User: The target is a DUF1934 domain-containing protein from unclassified Eubacteriales.

Target sequence: MVERAVKIEVKGTSDGQTIELKTTGKYIKKNESEYLEYLDDDNVRNYMKIEKDSIYLTKYTNPPTNMIFKEKEKHEFKYQTPCGSMDMSILTKELKVNQQGYDYDICIRYDMIVSEEIMEKELTILVR

Starting nanobody, numbered sequentially: EVQLVESGGGLVQAGGSLRLSCVASGITEGMYNAAWYRQPPGNERDWVATITILLRLYADSVKGRFTVSRDNAKNTLYLQMNSLEPEDTATYYCWDIDRKIWGQGTLVTVSS

The predicted pose of the binder on its target:
């Protein structure tokens, strides 16, 4: 198992609004699996499993929110709000995971769907 | 003690814009689940917008004109109000959903 501190730049775009975060996170390689751990702009711990064609993201809300990103796939999850649990889904339109040396560029373009409302989102993660 | 203080209210002409702020003091973490409400003169407090970690939700009467946002580095909740109408005249309150705390309110008056 390999662990190292990394510089992480996260850029999230939702309905034309952009949020940017520059932070230090943890890169973890265990067996042949690769993971990132970082605090997002809401100070919520994020744990991301990076695979060639998929991203598995856990946001440590209470209870945790688990999101699956696989290009051209729709994956359901439950999201706990103060007003109750909501059934939501993510439709991944484009997933790019580029590695050059020890640098990662990850771009995910997706729709978040709740009660037939569609929120177009883009997530960009740079690991250095 | 946690306190919420709204600001940015005032008098504005119809069609104008205002940006309200709600600053939380006495907290070390951000406002993750929060809302804006408004109370028109002589009426009950009405829901305007809610922000959570994943969602931003709006009352039908303000959808497309108002935008809720936050800056957790400043422990501040925002409400951008565009294309204001006289019916938007109210005292606006922020509400921290998890902590169950109201702000003191800021008055918005929209003249025709």

Every structure here is a computed model, and every binding outcome is a prediction rather than a measurement.

What do the binder mutations Asn33Leu, Ile53Ala and Arg56Pro do?

Expert: Asn33 lies in the CDR1 loop and the other two in CDR2. Their contacts are unknown because the starting nanobody has no reliable placement on the target. This candidate is a poorer predicted binder. It also lacks a credible pose, so the start remains the current lead.

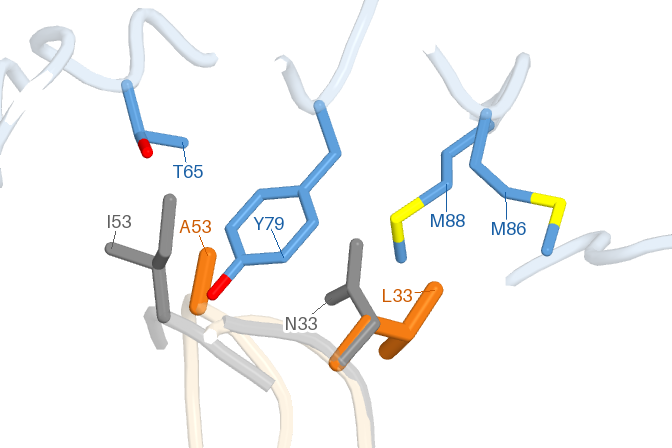
Ile53Ala and Asn33Leu near target Tyr79 and Met88, with the old binder overlaid on the new pose (old side chains gray, new orange, target blue). These views use one predicted model apiece and draw its polar contacts as dashes; a bond that most other predictions lack is treated as absent in the text.

User: What about Ile53Asp with Leu54Phe?

Expert: Both sit in CDR2, without defined partners. The result is a predicted loss, and there is no dependable pose to explain it.

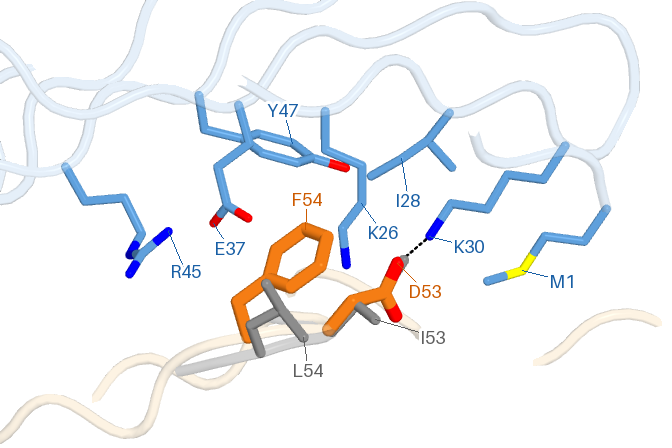
Ile53Asp and Leu54Phe near target Lys26, Arg45 and Tyr47, with the old binder overlaid on the new pose.

User: And Thr52Trp with Leu55Tyr?

Expert: These CDR2 residues also have no assignable contacts. The pair is predicted to weaken binding. The aromatic replacements leave the placement uncertain and are dropped.

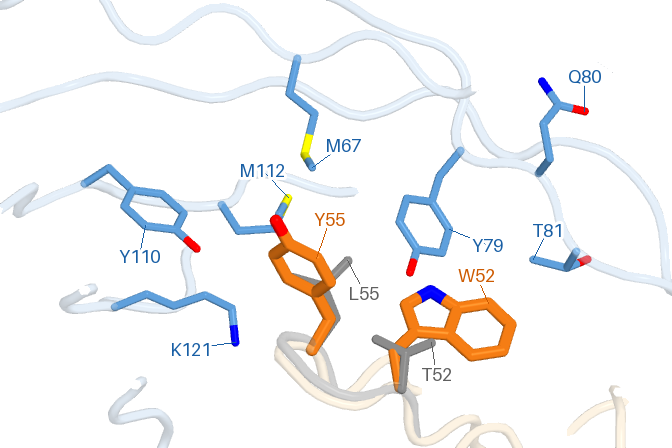
Thr52Trp and Leu55Tyr near target Tyr79 and Met112, with the old binder overlaid on the new pose.

User: How does Tyr32Arg fare?

Expert: Tyr32, in CDR1, has no established partner. The modelled interface improves, making this the current lead. A defined pose emerges, with Arg32 hydrogen bonding to the backbone of target Asp42 and Asn43 and resting against target Val44. Arginine's long reach and multiple hydrogen bond donors probably suit those backbone carbonyls.

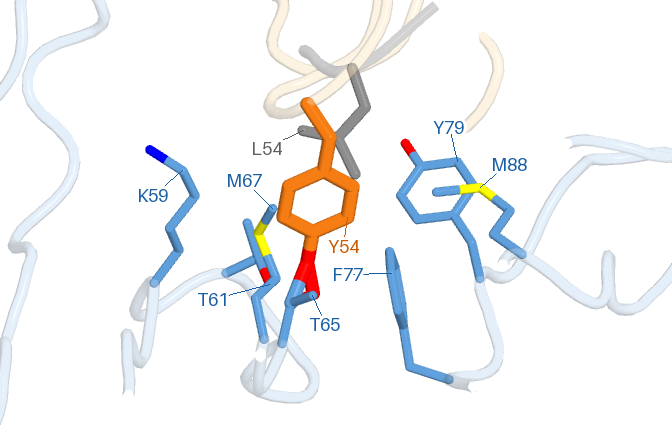
Leu54Tyr near target Lys59, Met67 and Tyr79.

User: That passes over a candidate that comes before Tyr32Arg. What do Leu54Tyr and Asp98Glu do to the starting nanobody?

Expert: Neither Leu54 in CDR2 nor Asp98 in CDR3 has known contacts there. The pair brings a predicted loss against the start, with no reliable pose to explain it. Only Tyr32Arg is carried forward.

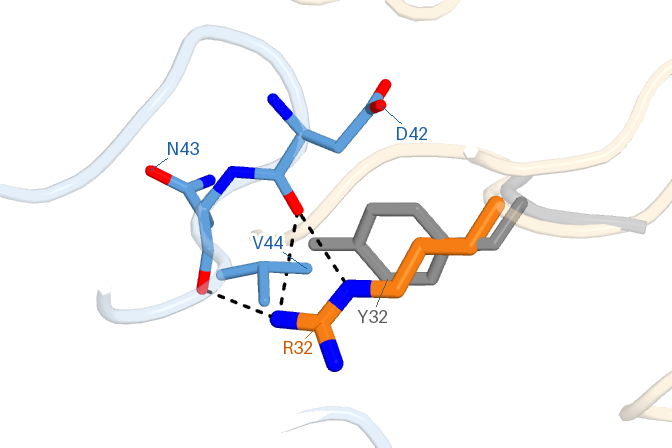
Tyr32Arg beside target Asp42, Asn43 and Val44.

User: What happens with Arg56Thr?

Expert: Arg56 only grazes target Ile19. The mutation gives a large predicted loss and is dropped. The pose becomes uncertain, which so faint a contact does not explain.

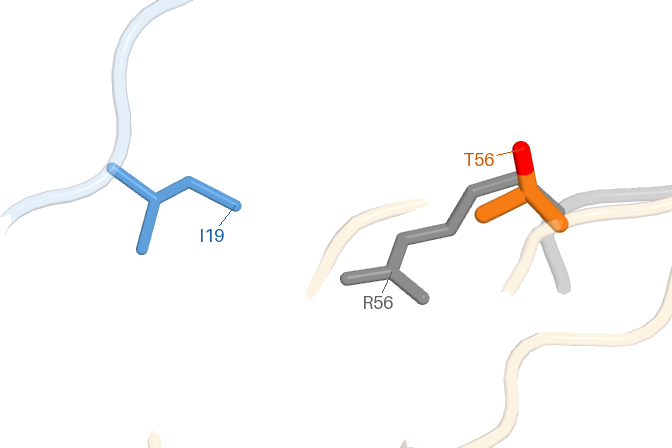
Arg56Thr near target Ile19.

User: And Arg56Thr together with Ile97Tyr?

Expert: Arg56 grazes target Ile19, while Ile97 in CDR3 rests on target Pro82. This candidate is a better predicted binder and becomes the current lead. Tyr97 keeps the proline contact, and Thr56 has no stable partner. Binder Thr52 gains target Thr81, while binder Leu54 loses target Phe77 and Met112, and binder Leu55 loses target Met86. Since Arg56Thr alone fares badly, the comparison credits Tyr97, perhaps because its aromatic face suits the proline ring.

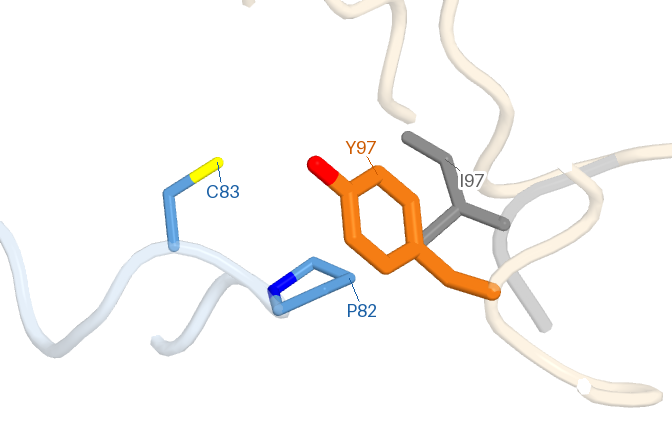
Ile97Tyr beside target Pro82 and Cys83.

User: What do Thr52Asn and Ile53Phe do?

Expert: Thr52 hydrogen bonds to target Tyr79 and touches target Thr81. Ile53 lies against target Asp42, its backbone bonding to that same tyrosine. The modelled interface deteriorates sharply, and no reliable pose survives. Phenylalanine may crowd the site, or asparagine may fit less well than threonine.

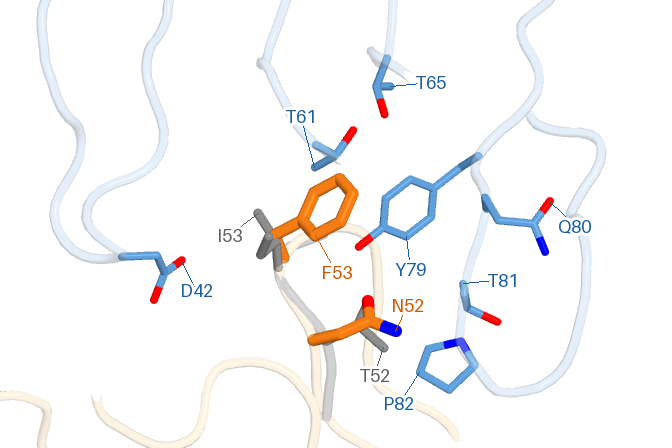
Thr52Asn and Ile53Phe overlaid on the earlier pose, near target Asp42, Tyr79 and Thr81.

User: How about Glu29Asp, Asn33Tyr and Leu55Phe?

Expert: Glu29 in CDR1 has no consistent partner, Asn33 touches target Pro82, and Leu55 meets target Tyr79, Met88 and Met119. Predicted binding is essentially unchanged, so the current lead stays. Tyr33 adds a hydrogen bond to target Tyr79, and Phe55 also reaches target Met86 and Met112. Binder Leu54 gains contacts too, while binder Thr52 loses target Thr81. Extra contacts evidently need not bring a predicted gain.

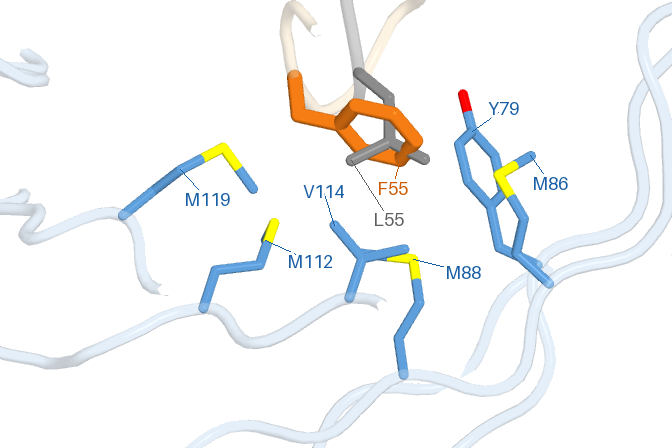
Leu55Phe among target Tyr79, Met86, Met88, Met112 and Met119.

User: What about Arg32Glu, Leu54Ile and Leu55Phe?

Expert: Arg32 bonds to the backbone of target Asp42 and Asn43. Leu54 touches target Lys59 and Tyr79, and Leu55 meets that tyrosine and nearby methionines. This is a far poorer predicted binder, with no dependable pose. Glu32 is a plausible cause, since it cannot donate arginine's hydrogen bonds and brings negative charge toward an aspartate, but its effect is not isolated.

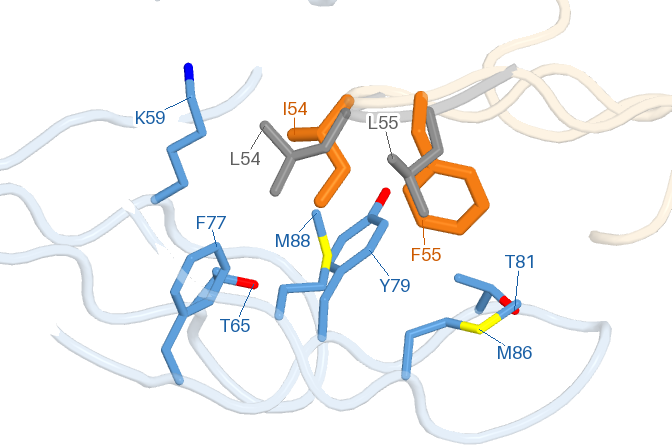
Leu54Ile and Leu55Phe overlaid on the earlier pose, near target Lys59, Tyr79 and Met88.

User: And Arg32Glu, Asn33Asp and Ile53Leu?

Expert: Arg32 and Ile53 both contact target Asp42, and Asn33 touches target Pro82. The combination is predicted to weaken binding greatly, and the placement becomes unclear. Two new carboxylates may be repelled by the target's acidic loop around Asp42.

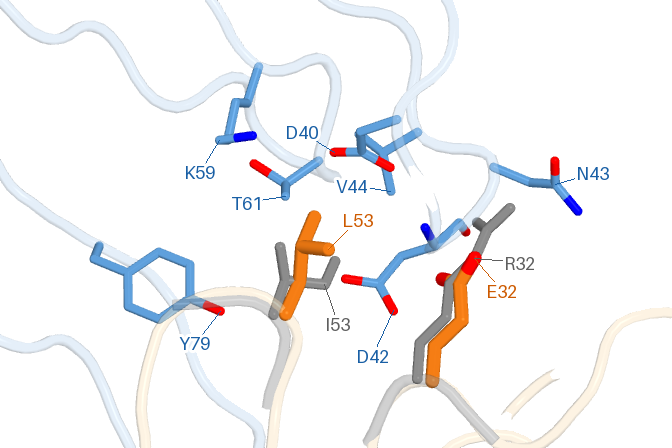
Arg32Glu and Ile53Leu overlaid on the earlier pose, near target Asp40, Asp42 and Asn43.

User: What comes of Glu29Asp, Gly30Pro and Ile53Pro?

Expert: Glu29 and Gly30 make no lasting contacts, while Ile53 touches target Asp42 and bonds through its backbone to target Tyr79. There is a predicted gain, and all three mutations enter the current lead. Asp29 hydrogen bonds to target Asn43, and Pro30 nestles against target Asp42 and Asn43. Pro53 only brushes the target. Binder Arg32 now also leans on target Asn43, and framework Trp47 meets target Cys83. The prolines may stiffen their loops in a useful shape, though no single mutation can take the credit.

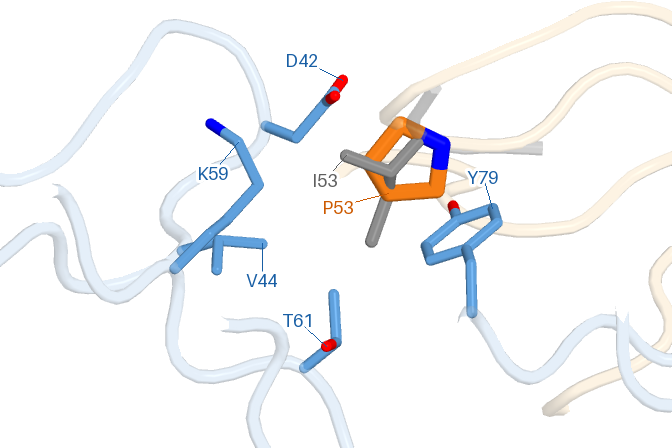
Ile53Pro near target Asp42, Lys59, Thr61 and Tyr79.

User: How do Arg32Ser and Pro53Asp fare?

Expert: Arg32 holds the backbone of target Asp42 and Asn43, and Pro53 lightly touches that aspartate and its surroundings. A large predicted loss follows, leaving no credible pose. Serine is probably too short to replace arginine, and Asp53 may add charge repulsion.

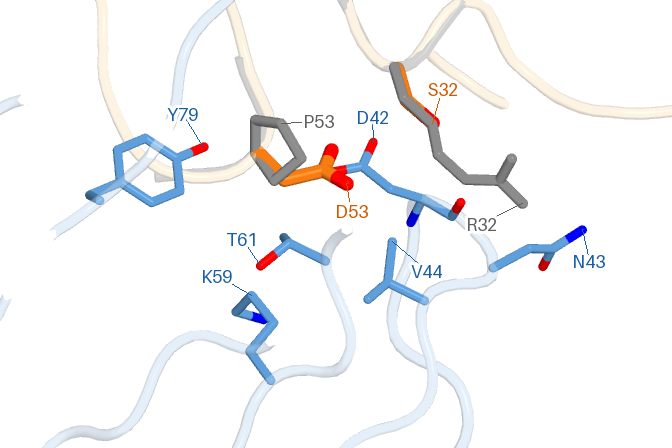
Arg32Ser and Pro53Asp overlaid on the earlier pose, near target Asp42, Asn43 and Lys59.

User: What about Leu54Met, Leu55Ala and Tyr97Ile?

Expert: Leu54 sits against target Lys59, Thr65, Met67 and Tyr79, Leu55 against target Tyr79 and Met88, and Tyr97 against target Pro82. The modelled interface deteriorates markedly. A pose persists, but the backbone hydrogen bond at binder position 54 moves from target Tyr79 to Lys121. Ala55 touches only target Met119, and Ile97 shifts to target Cys83. Binder Asp29 and Arg32 lose their bonds to target Asn43. Reduced bulk at 55 and 97 may let the binder slip, and a new bond from binder Asn33 to target Tyr79 does not compensate.

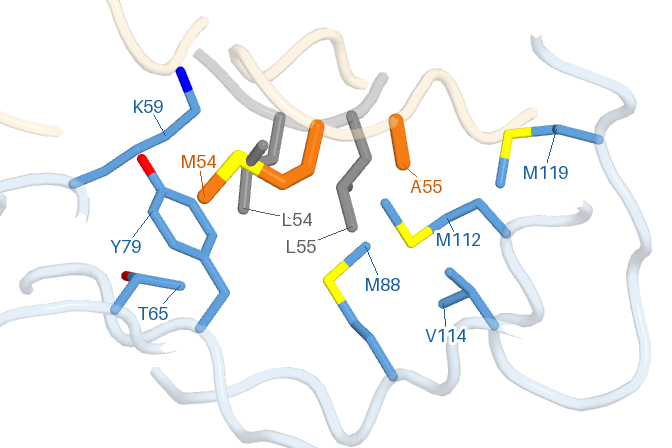
Leu54Met and Leu55Ala among target Tyr79, Met88, Met112 and Met119.

User: And Arg32Asn, Pro53Ile and Leu54Trp?

Expert: Arg32 bonds to target Asp42 and Asn43, Pro53 makes glancing contacts, and Leu54 lies by target Met67 and Tyr79. The candidate is a much poorer predicted binder and cannot be placed reliably. Asparagine may lack the reach, and tryptophan may be too bulky. Ile53 is less suspect, since earlier leads accommodate it.

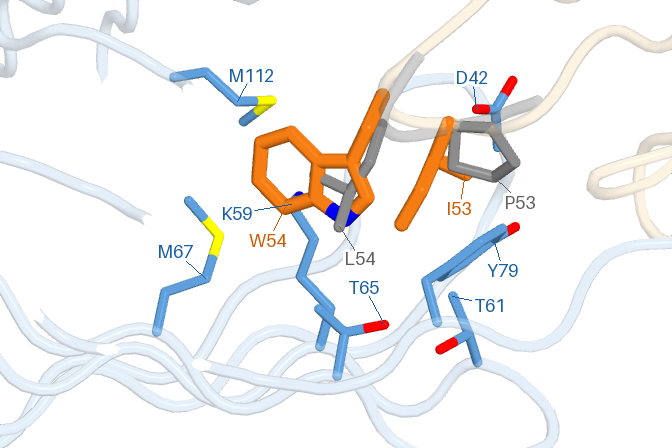
Pro53Ile and Leu54Trp near target Asp42, Lys59, Met67 and Tyr79.

User: What do Asn33Asp, Leu54Phe and Tyr97Arg do?

Expert: Asn33 and Tyr97 both touch target Pro82, while Leu54 sits beside target Tyr79. These mutations are predicted to weaken binding severely, and the pose is again uncertain. Charged groups may suit the nonpolar proline poorly, and phenylalanine may overfill leucine's space.

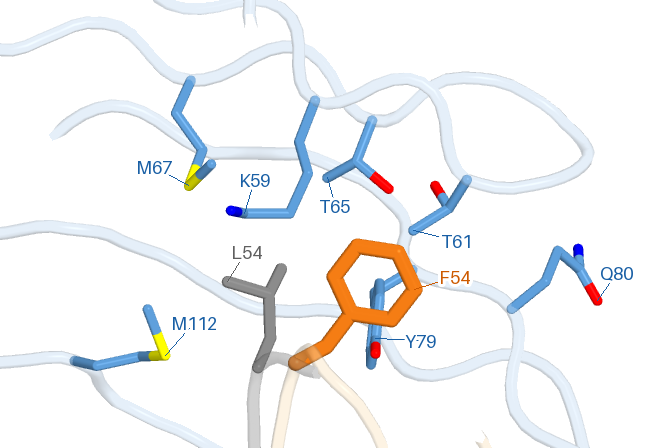
Leu54Phe overlaid on the earlier pose, near target Lys59, Thr65, Met67 and Tyr79.

User: Which design is best overall?

Expert: It is the current lead, carrying Glu29Asp, Gly30Pro, Tyr32Arg, Ile53Pro, Arg56Thr and Ile97Tyr: EVQLVESGGGLVQAGGSLRLSCVASGITDPMRNAAWYRQPPGNERDWVATITPLLTLYADSVKGRFTVSRDNAKNTLYLQMNSLEPEDTATYYCWDYDRKIWGQGTLVTVSS

It is a far better predicted binder than the start, although confidence in its modelled interface is only moderate.

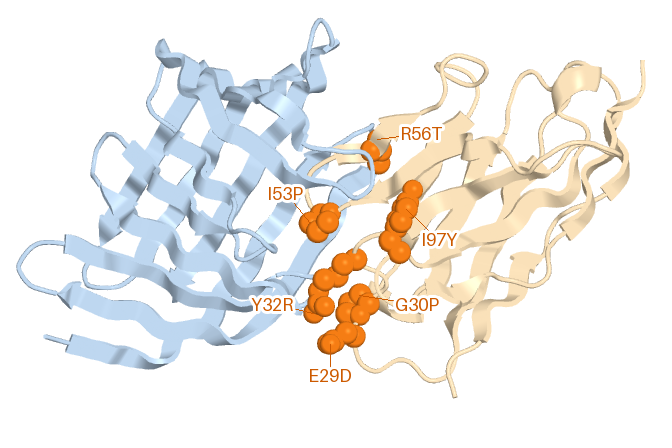
The final complex, with the target pale blue, the binder pale orange and the mutated side chains as orange spheres.

User: What does this target want from a binder?

Expert: The predictions favor a long hydrogen bond donor, arginine, at binder position 32 for the backbone of target Asp42 and Asn43, and an aromatic tyrosine at 97 against target Pro82. These have the clearest individual support. Binder Asp29, Pro30 and Pro53 are favored as a group.

In CDR2, the models favor small, polar Thr52 bonding to target Tyr79, with leucines at 54 and 55 covering that ring and neighboring methionines. The framework contributes contacts that no mutation tests: Trp47 meets target Cys83, Asn72 bonds to target Asp41 and Asp42, and Lys63 and Arg70 form salt bridges with target Glu117 and Asp42, respectively.

In the binder, the predictions disfavor replacing Arg32, placing acids at 32, 33 or 53, putting aromatics at 54, and shrinking 55 and 97 together. Those cautions come from combined mutations, so each is tentative on its own.